# Editing a nanobody against a Bacillota DNA ligase

The target, a DNA ligase from Bacillota (possibly a single domain of it): MFRGEKIVFTGKLDTLSRKQAQDLVSALGGKPQAAVTKDTTILVIGKATISLFQEDSRSLKMQKVEALQEEGQAISVLSEKAFLEQVSAHLNQVVGMMKVNGK

The starting binder, a 120-residue nanobody: QVQLQESGGGLVQAGGSLRLSCAASGSIFGIILMGWYRQAPGKEREFVAGINDDGITLYADSVKGRFTISRDNDTVYLQMNSLKPEDTAVYYCAAYVLERGRPIRLLKYWGQGTQVTVSS

The site had two main parts. The nanobody's CDR1, CDR2 and framework gathered around the target's helical Ile50, Leu52 and Phe53, while CDR3 hydrogen-bonded to a target strand at Ser76 and Val77. Numbering runs sequentially along each chain, not by an antibody scheme. All structures and binding outcomes here were predicted, and none was measured.

## Round 1: proline in place of Gly35, phenylalanine in place of Arg105

This pair gave a far poorer predicted binder than the start, with no reliable pose. Gly35 in CDR1 had grazed target Phe53, and Arg105 in CDR3 had rested against target Gln69. Proline may have strained the backbone, but the two edits could not be separated.

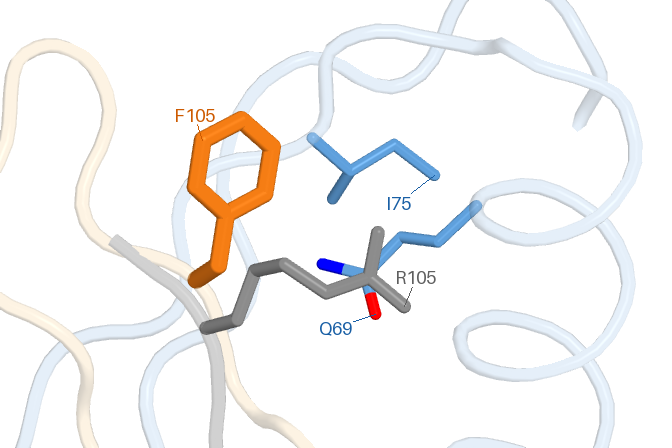
Phenylalanine in place of Arg105 near target Gln69 and Ile75, with the old side chain gray, the new one orange and target residues blue. Dashes in these pictures mark polar contacts in a single prediction; a bond that most other predictions lack is treated as absent in the text.

## Round 2: asparagine in place of Asp54, isoleucine in place of Leu58

These CDR2 edits made a better predicted binder and were both kept. Asp54 had sat near the target's equally negative Asp14, whereas neutral asparagine hydrogen-bonded to it. Ile58 touched target Ile50 and Gln54 just as leucine had. Relief of repulsion is the likelier explanation, though neither edit was tried alone.

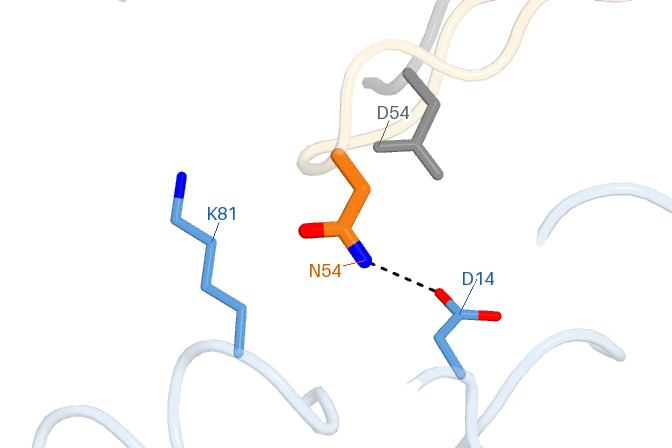
Asparagine in place of Asp54, with target Asp14 and Lys81.

## Round 3: threonine in place of Ile104

With this CDR3 edit, the nanobody was a far poorer predicted binder than the best design so far. Ile104 had leaned on target Ser76 and made backbone hydrogen bonds to Ser76 and Val77. The smaller, more polar threonine yielded no dependable pose, suggesting that the side chain mattered too.

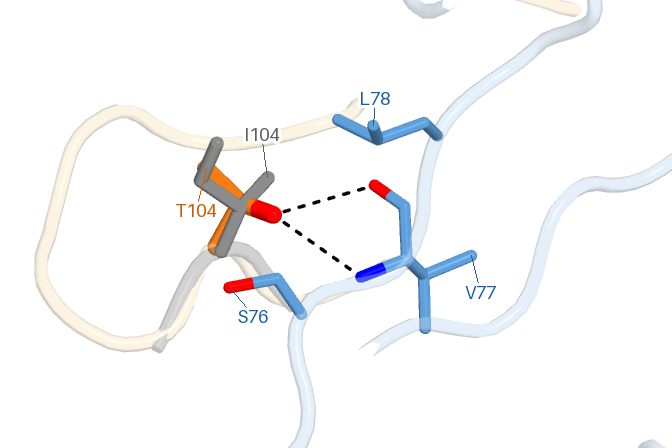
Threonine in place of Ile104, with target Ser76, Val77 and Leu78.

## Round 4: methionine in place of Leu98

A far better predicted binder came from this CDR3 edit, which was carried forward. Leucine had touched target Val77 and Leu78, while methionine lay across Leu78, Ser79 and Ala82. Binder Ile104 also gained contact with Leu78. The longer, unbranched side chain probably fitted this surface more closely.

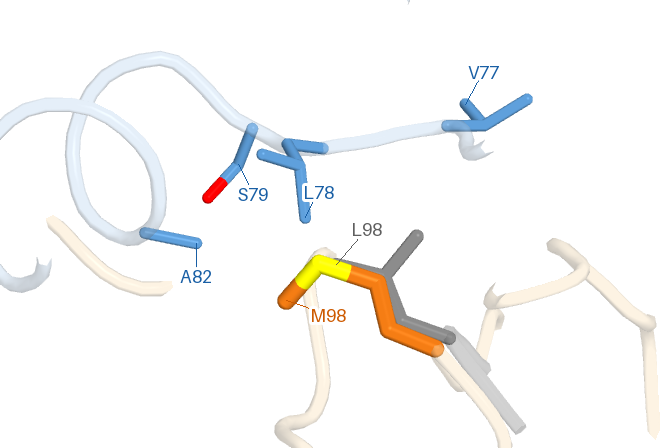
Methionine in place of Leu98, with target Val77, Leu78, Ser79 and Ala82.

## Round 5: threonine in place of Ile104, alongside Met98

On the new background, threonine produced a poorer predicted binder. It retained both backbone bonds and the contact with target Leu78, although binder Arg105 left target Gln69. The contacts explain little, but a polar side chain may cover Leu78 less favorably.

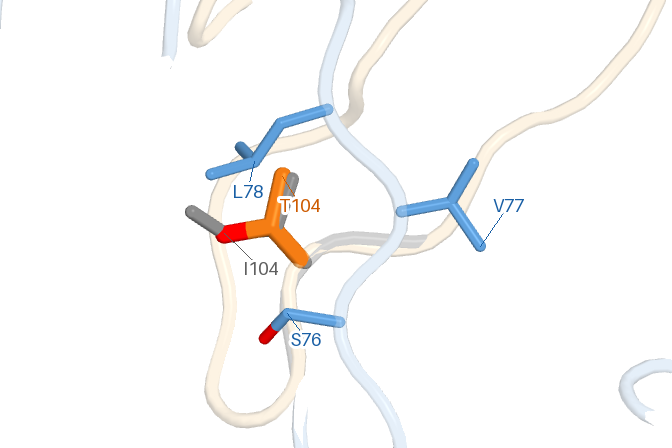
Threonine in place of Ile104, with target residues Ser76 through Leu78.

## Round 6: asparagine in place of Ile32, methionine in place of Ile58, serine in place of Arg105

The result was a far poorer predicted binder that could not be placed with confidence. Ile32 in CDR1 had met target Thr49 and Ser79, Ile58 had met Ile50, and Arg105 had met Gln69. Any of the three edits could have been responsible.

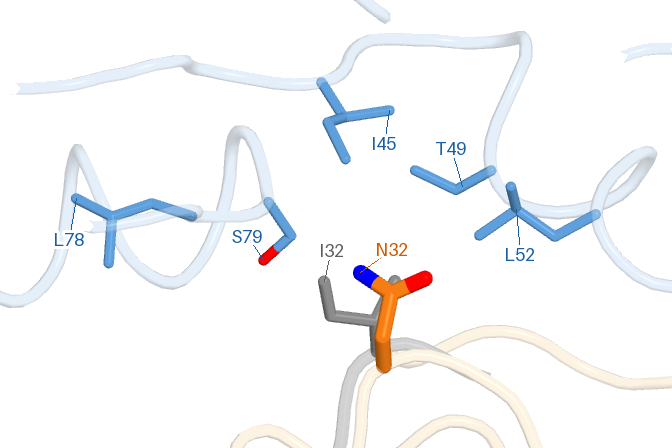
Asparagine in place of Ile32, with target Ile45, Thr49, Leu52, Leu78 and Ser79.

## Round 7: lysine in place of Ile58, isoleucine in place of Ala94

This variant was a comparable predicted binder and was not kept. Lys58 still touched target Ile50, plausibly through its hydrocarbon stem, and position 94 in CDR3 stayed against target Phe53. Binder Asn52 gained a hydrogen bond to target Thr49, without net benefit.

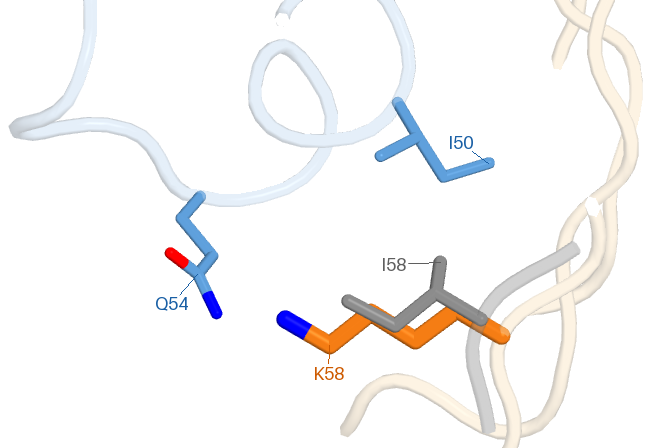
Lysine in place of Ile58, with target Ile50 and Gln54.

## Round 8: aspartate in place of Asn52, threonine in place of Ile104

Together these made a far poorer predicted binder. Asn52 in CDR2 had rested on target Ile50, but aspartate only brushed Thr49 and Ile50. Thr104 kept isoleucine's contacts. Since threonine alone had cost less in round 5, a charge beside nonpolar Ile50 probably added to the loss.

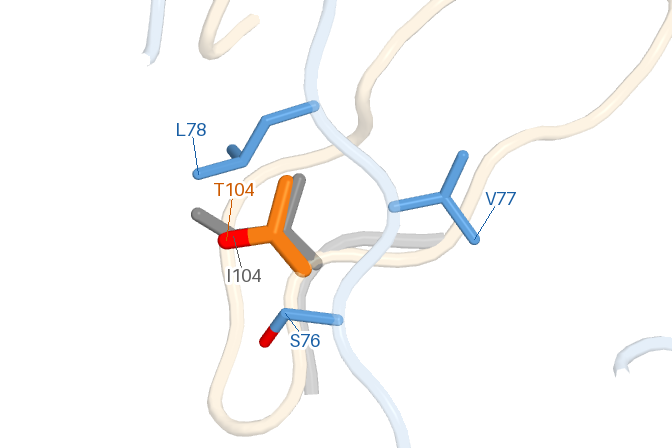
Threonine in place of Ile104, beside target Ser76, Val77 and Leu78.

## Round 9: methionine in place of Tyr96, valine in place of Pro103

These CDR3 edits gave a far poorer predicted binder. Tyr96 had touched target Leu52 and Phe53 and hydrogen-bonded to the Leu52 backbone, but methionine met Ser57 instead. Pro103 had covered target Ala74, Ile75 and Ser76, whereas valine met Gln69. Binder Ile32 and Ile58 lost contacts too, suggesting that the whole pose had shifted.

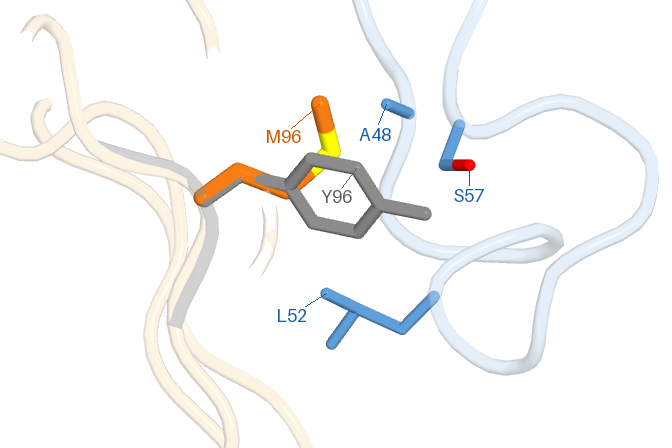
Methionine in place of Tyr96, with the old binder laid onto the new pose near target Ala48, Leu52 and Ser57.

## Round 10: leucine in place of Ile32

Leucine left the nanobody about as good a predicted binder, and isoleucine stayed. Both touched target Thr49 and Ser79, so the branching of this side chain seemed unimportant.

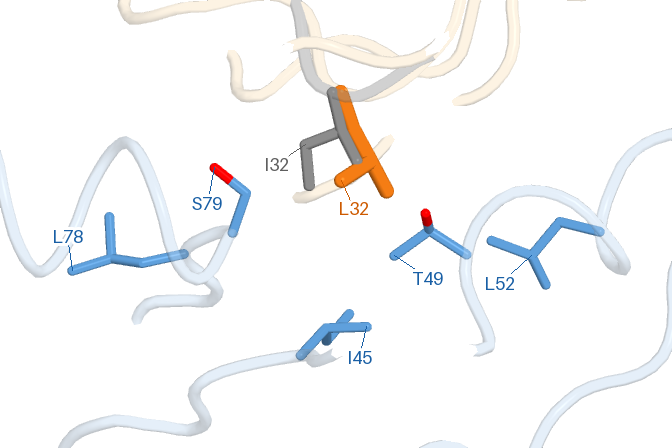
Leucine in place of Ile32, with target Ile45, Thr49, Leu52, Leu78 and Ser79.

## Round 11: valine in place of Ile56

This CDR2 edit gave a similar predicted binder and was set aside. The shorter valine only skimmed target Ile50, where isoleucine had made full contact, and binder Arg105 left target Gln69. Apparently neither contact contributed much.

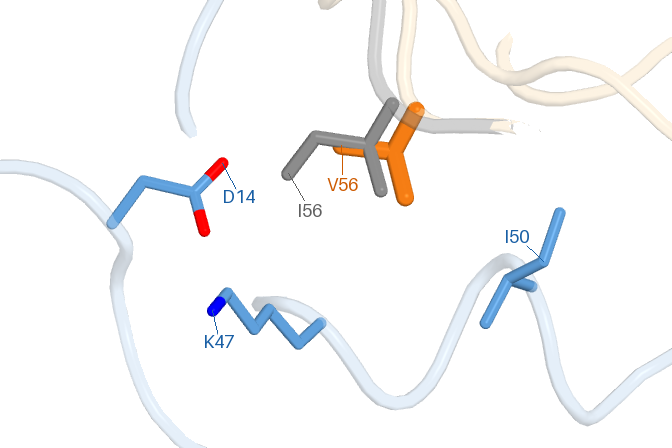
Valine in place of Ile56, with target Asp14, Lys47 and Ile50.

## Round 12: asparagine in place of Asp53, valine in place of Ile58

The variant was a far poorer predicted binder, with no trustworthy pose. Asp53 in CDR2 had hydrogen-bonded to target Ser79 and, through backbone, to Lys81. Its negative charge may have suited that lysine, but shortening Ile58, which touched target Ile50, could also have contributed.

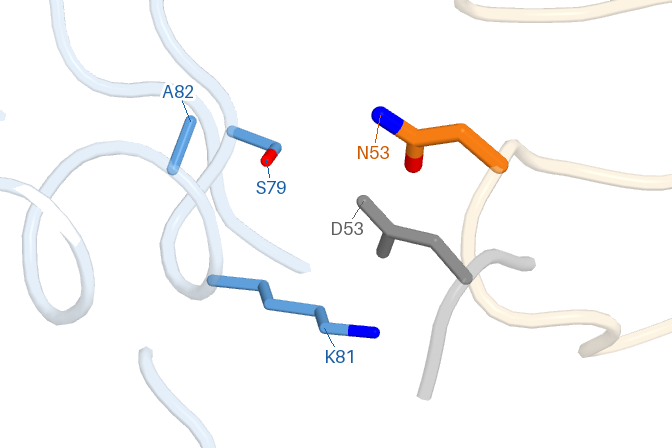
Asparagine in place of Asp53, with target Ser79, Lys81 and Ala82.

## Round 13: phenylalanine in place of Leu106

The larger CDR3 residue made a poorer predicted binder. Leucine had touched only target Val77, while the ring also reached Ile45, Leu52 and Met62. However, binder Phe29 lost target Leu78, so the added bulk may have disturbed the fit elsewhere.

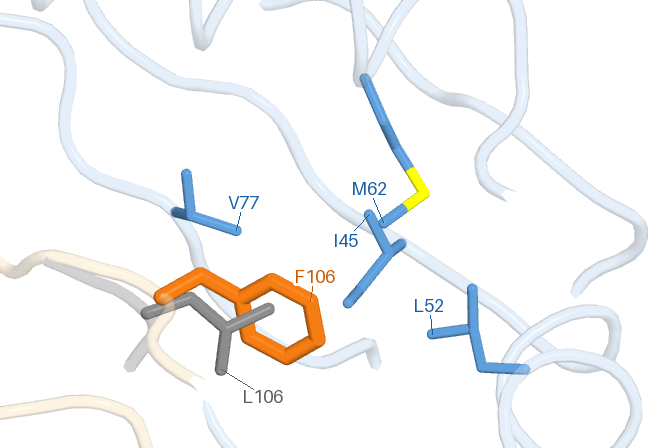
Phenylalanine in place of Leu106, with target Ile45, Leu52, Met62 and Val77.

## Round 14: arginine in place of Ile56, isoleucine in place of Ala94, methionine in place of Tyr96

This combination was a better predicted binder and became the best design so far. Position 56 traded contact with target Ile50 for a salt bridge to Asp14, despite the positive target Lys47 nearby. Ile94 remained on target Phe53, and Met96 kept Leu52 and Phe53 without tyrosine's hydrogen bond.

Binder Lys108 gained a hydrogen bond to the target's Phe53 backbone as Tyr37 lost one, and Leu106 reached target Met62. The salt bridge plausibly helped, but no edit was isolated. Met96 had also appeared in round 9, so its value may depend on its neighbors.

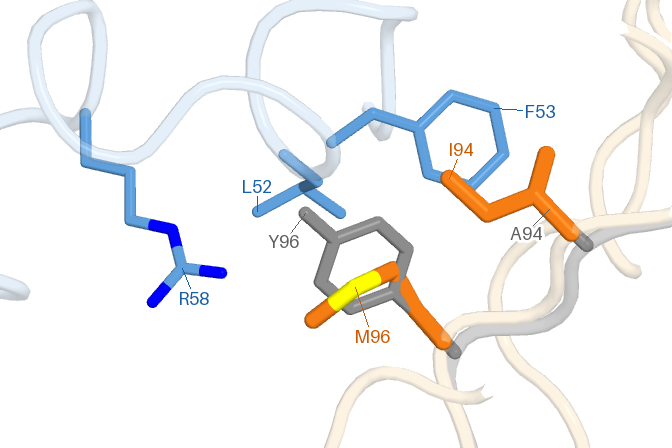
Methionine in place of Tyr96 and isoleucine in place of Ala94, with target Leu52, Phe53 and Arg58.

## Round 15: alanine in place of Ile94, leucine in place of Met98, valine in place of Pro103

A far poorer predicted binder resulted. Ala94 still touched target Phe53, but Leu98 retreated from Leu78, Ser79 and Ala82 to Val77. Val103 again left the target's Ala74 to Ser76 stretch for Gln69, and binder Arg56 lost its salt bridge. Undoing round 4 probably hurt, as might losing proline's rigidity.

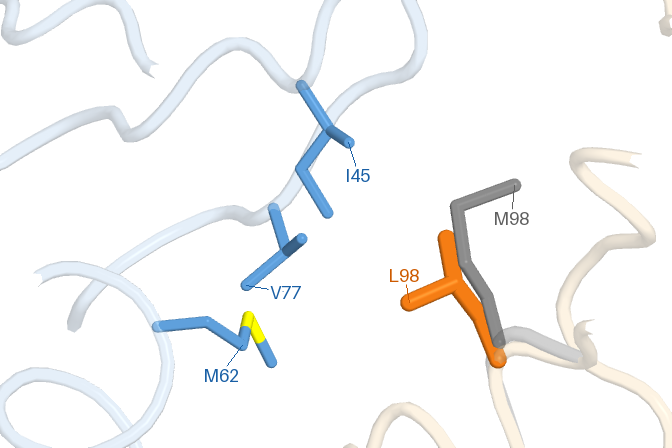
Leucine in place of Met98, with the old binder laid onto the new pose near target Ile45, Met62 and Val77.

## Round 16: isoleucine in place of Phe29, leucine in place of Gly35, aspartate in place of Asn52

These edits yielded a far poorer predicted binder. Phe29 in CDR1 had spanned target Leu78 and Gln86, whereas isoleucine held no lasting contact. Leu35 met target Phe53 more fully than glycine, and the faint contact of position 52 moved from Ala48 to Thr49. The lost ring and the new charge were both suspects.

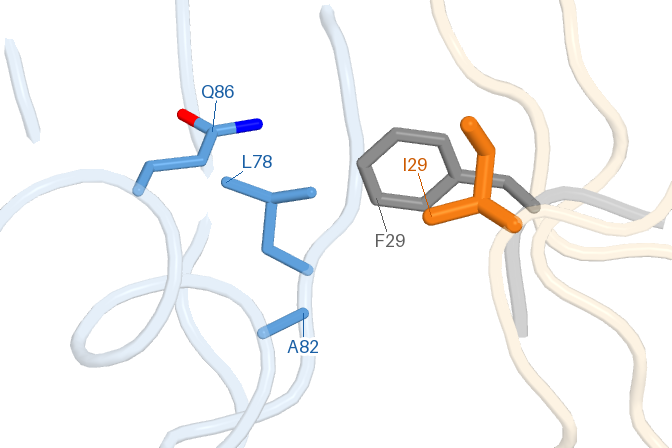
Isoleucine in place of Phe29, with target Leu78, Ala82 and Gln86.

## Round 17: histidine in place of Ile94

Histidine made the nanobody a poorer predicted binder. It still touched target Phe53, but binder Met96 and Lys108 lost their contact and hydrogen bond with that residue, respectively, despite gains by Leu33 and Ile58. A polar ring probably suits this spot less than alanine or isoleucine.

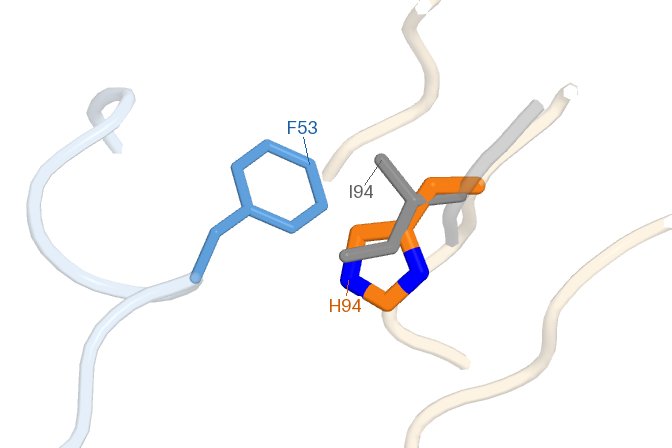
Histidine in place of Ile94, with target Phe53.

## Round 18: lysine in place of Arg56, alanine in place of Met96, glutamate in place of Ile104

This was a far poorer predicted binder, and no convincing pose emerged. The original residues had engaged target Asp14, the Leu52 and Phe53 pair, and the strand, respectively. Lysine preserved the charge, but alanine removed nonpolar bulk and glutamate put a charge where Ile104 had met target Leu78. Their shares remained unknown.

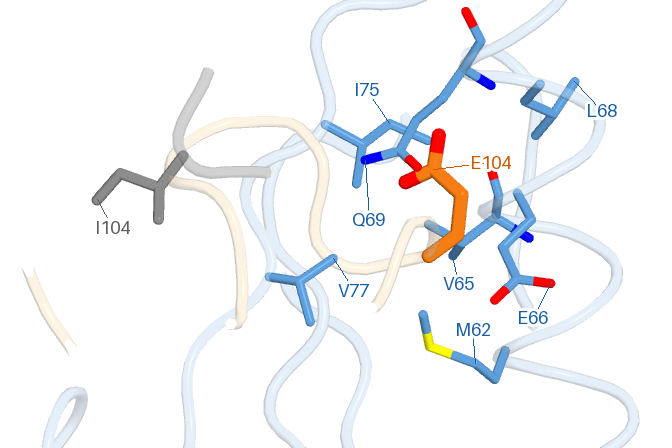
Glutamate in place of Ile104, laid onto the earlier design's pose near target Met62, Gln69, Ile75 and Val77.

## Round 19: leucine in place of Phe29, asparagine in place of Leu33, valine in place of Ile104

The three edits gave a poorer predicted binder. Leu29 lost target Gln86 and only grazed Leu78. Asn33 in CDR1 stayed on target Phe53, and Val104 kept the strand bonds and Leu78 contact. Binder Arg56 lost its salt bridge and Asp53 its bond to target Lys81, hinting at a looser fit overall.

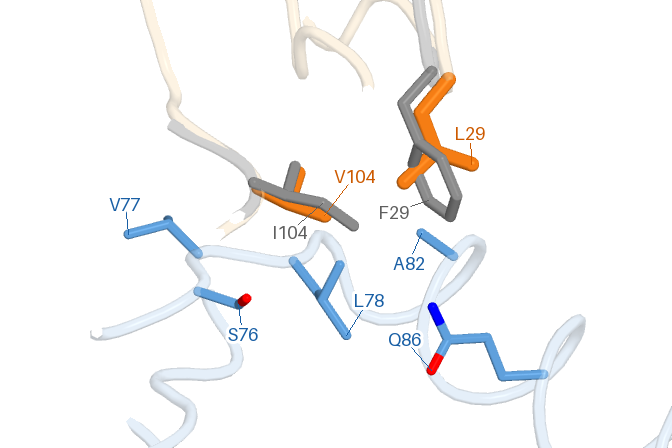
Valine in place of Ile104 and leucine in place of Phe29, with target Ser76, Val77, Leu78, Ala82 and Gln86.

## The best design and what the target wants

The round 14 design was the best overall, a far better predicted binder than the start, with a confidently modelled interface. It carried Asn54, Arg56, Ile58, Ile94, Met96 and Met98.

Its sequence: QVQLQESGGGLVQAGGSLRLSCAASGSIFGIILMGWYRQAPGKEREFVAGINDNGRTIYADSVKGRFTISRDNDTVYLQMNSLKPEDTAVYYCIAMVMERGRPIRLLKYWGQGTQVTVSS

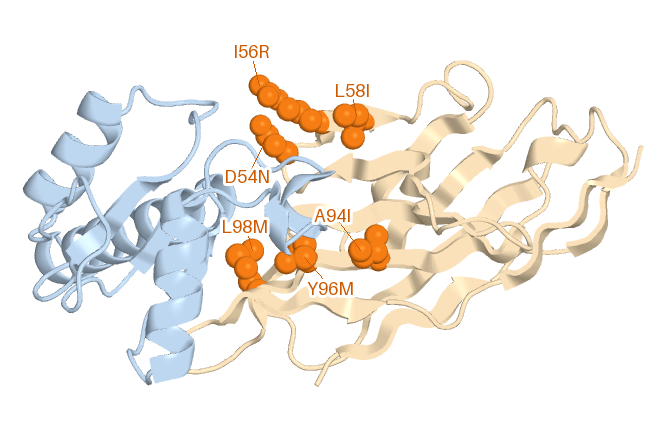
The final complex, with the target pale blue, the binder pale orange and side chains that differ from the start as orange spheres.

The predictions favor nonpolar cover on two patches. Along the target's strand, methionine at binder position 98 had the clearest support, reaching Leu78, Ser79 and Ala82. Isoleucine was preferred to threonine at 104, where the backbone pairs with the strand, and leucine to phenylalanine at 106. Around target Leu52 and Phe53, the favored arrangement was binder Leu33, Tyr37, Ile94 and Met96.

Near target Asp14, the predictions favor a neutral hydrogen-bond donor at binder position 54 and arginine at 56, although both arrived with other edits. Binder Phe29, Asp53 and Pro103 look worth keeping, on evidence from combined edits only.

They argue against negative charge at binder positions 52 and 54, polar residues at 94 and 104, and adding bulk merely to make more contacts.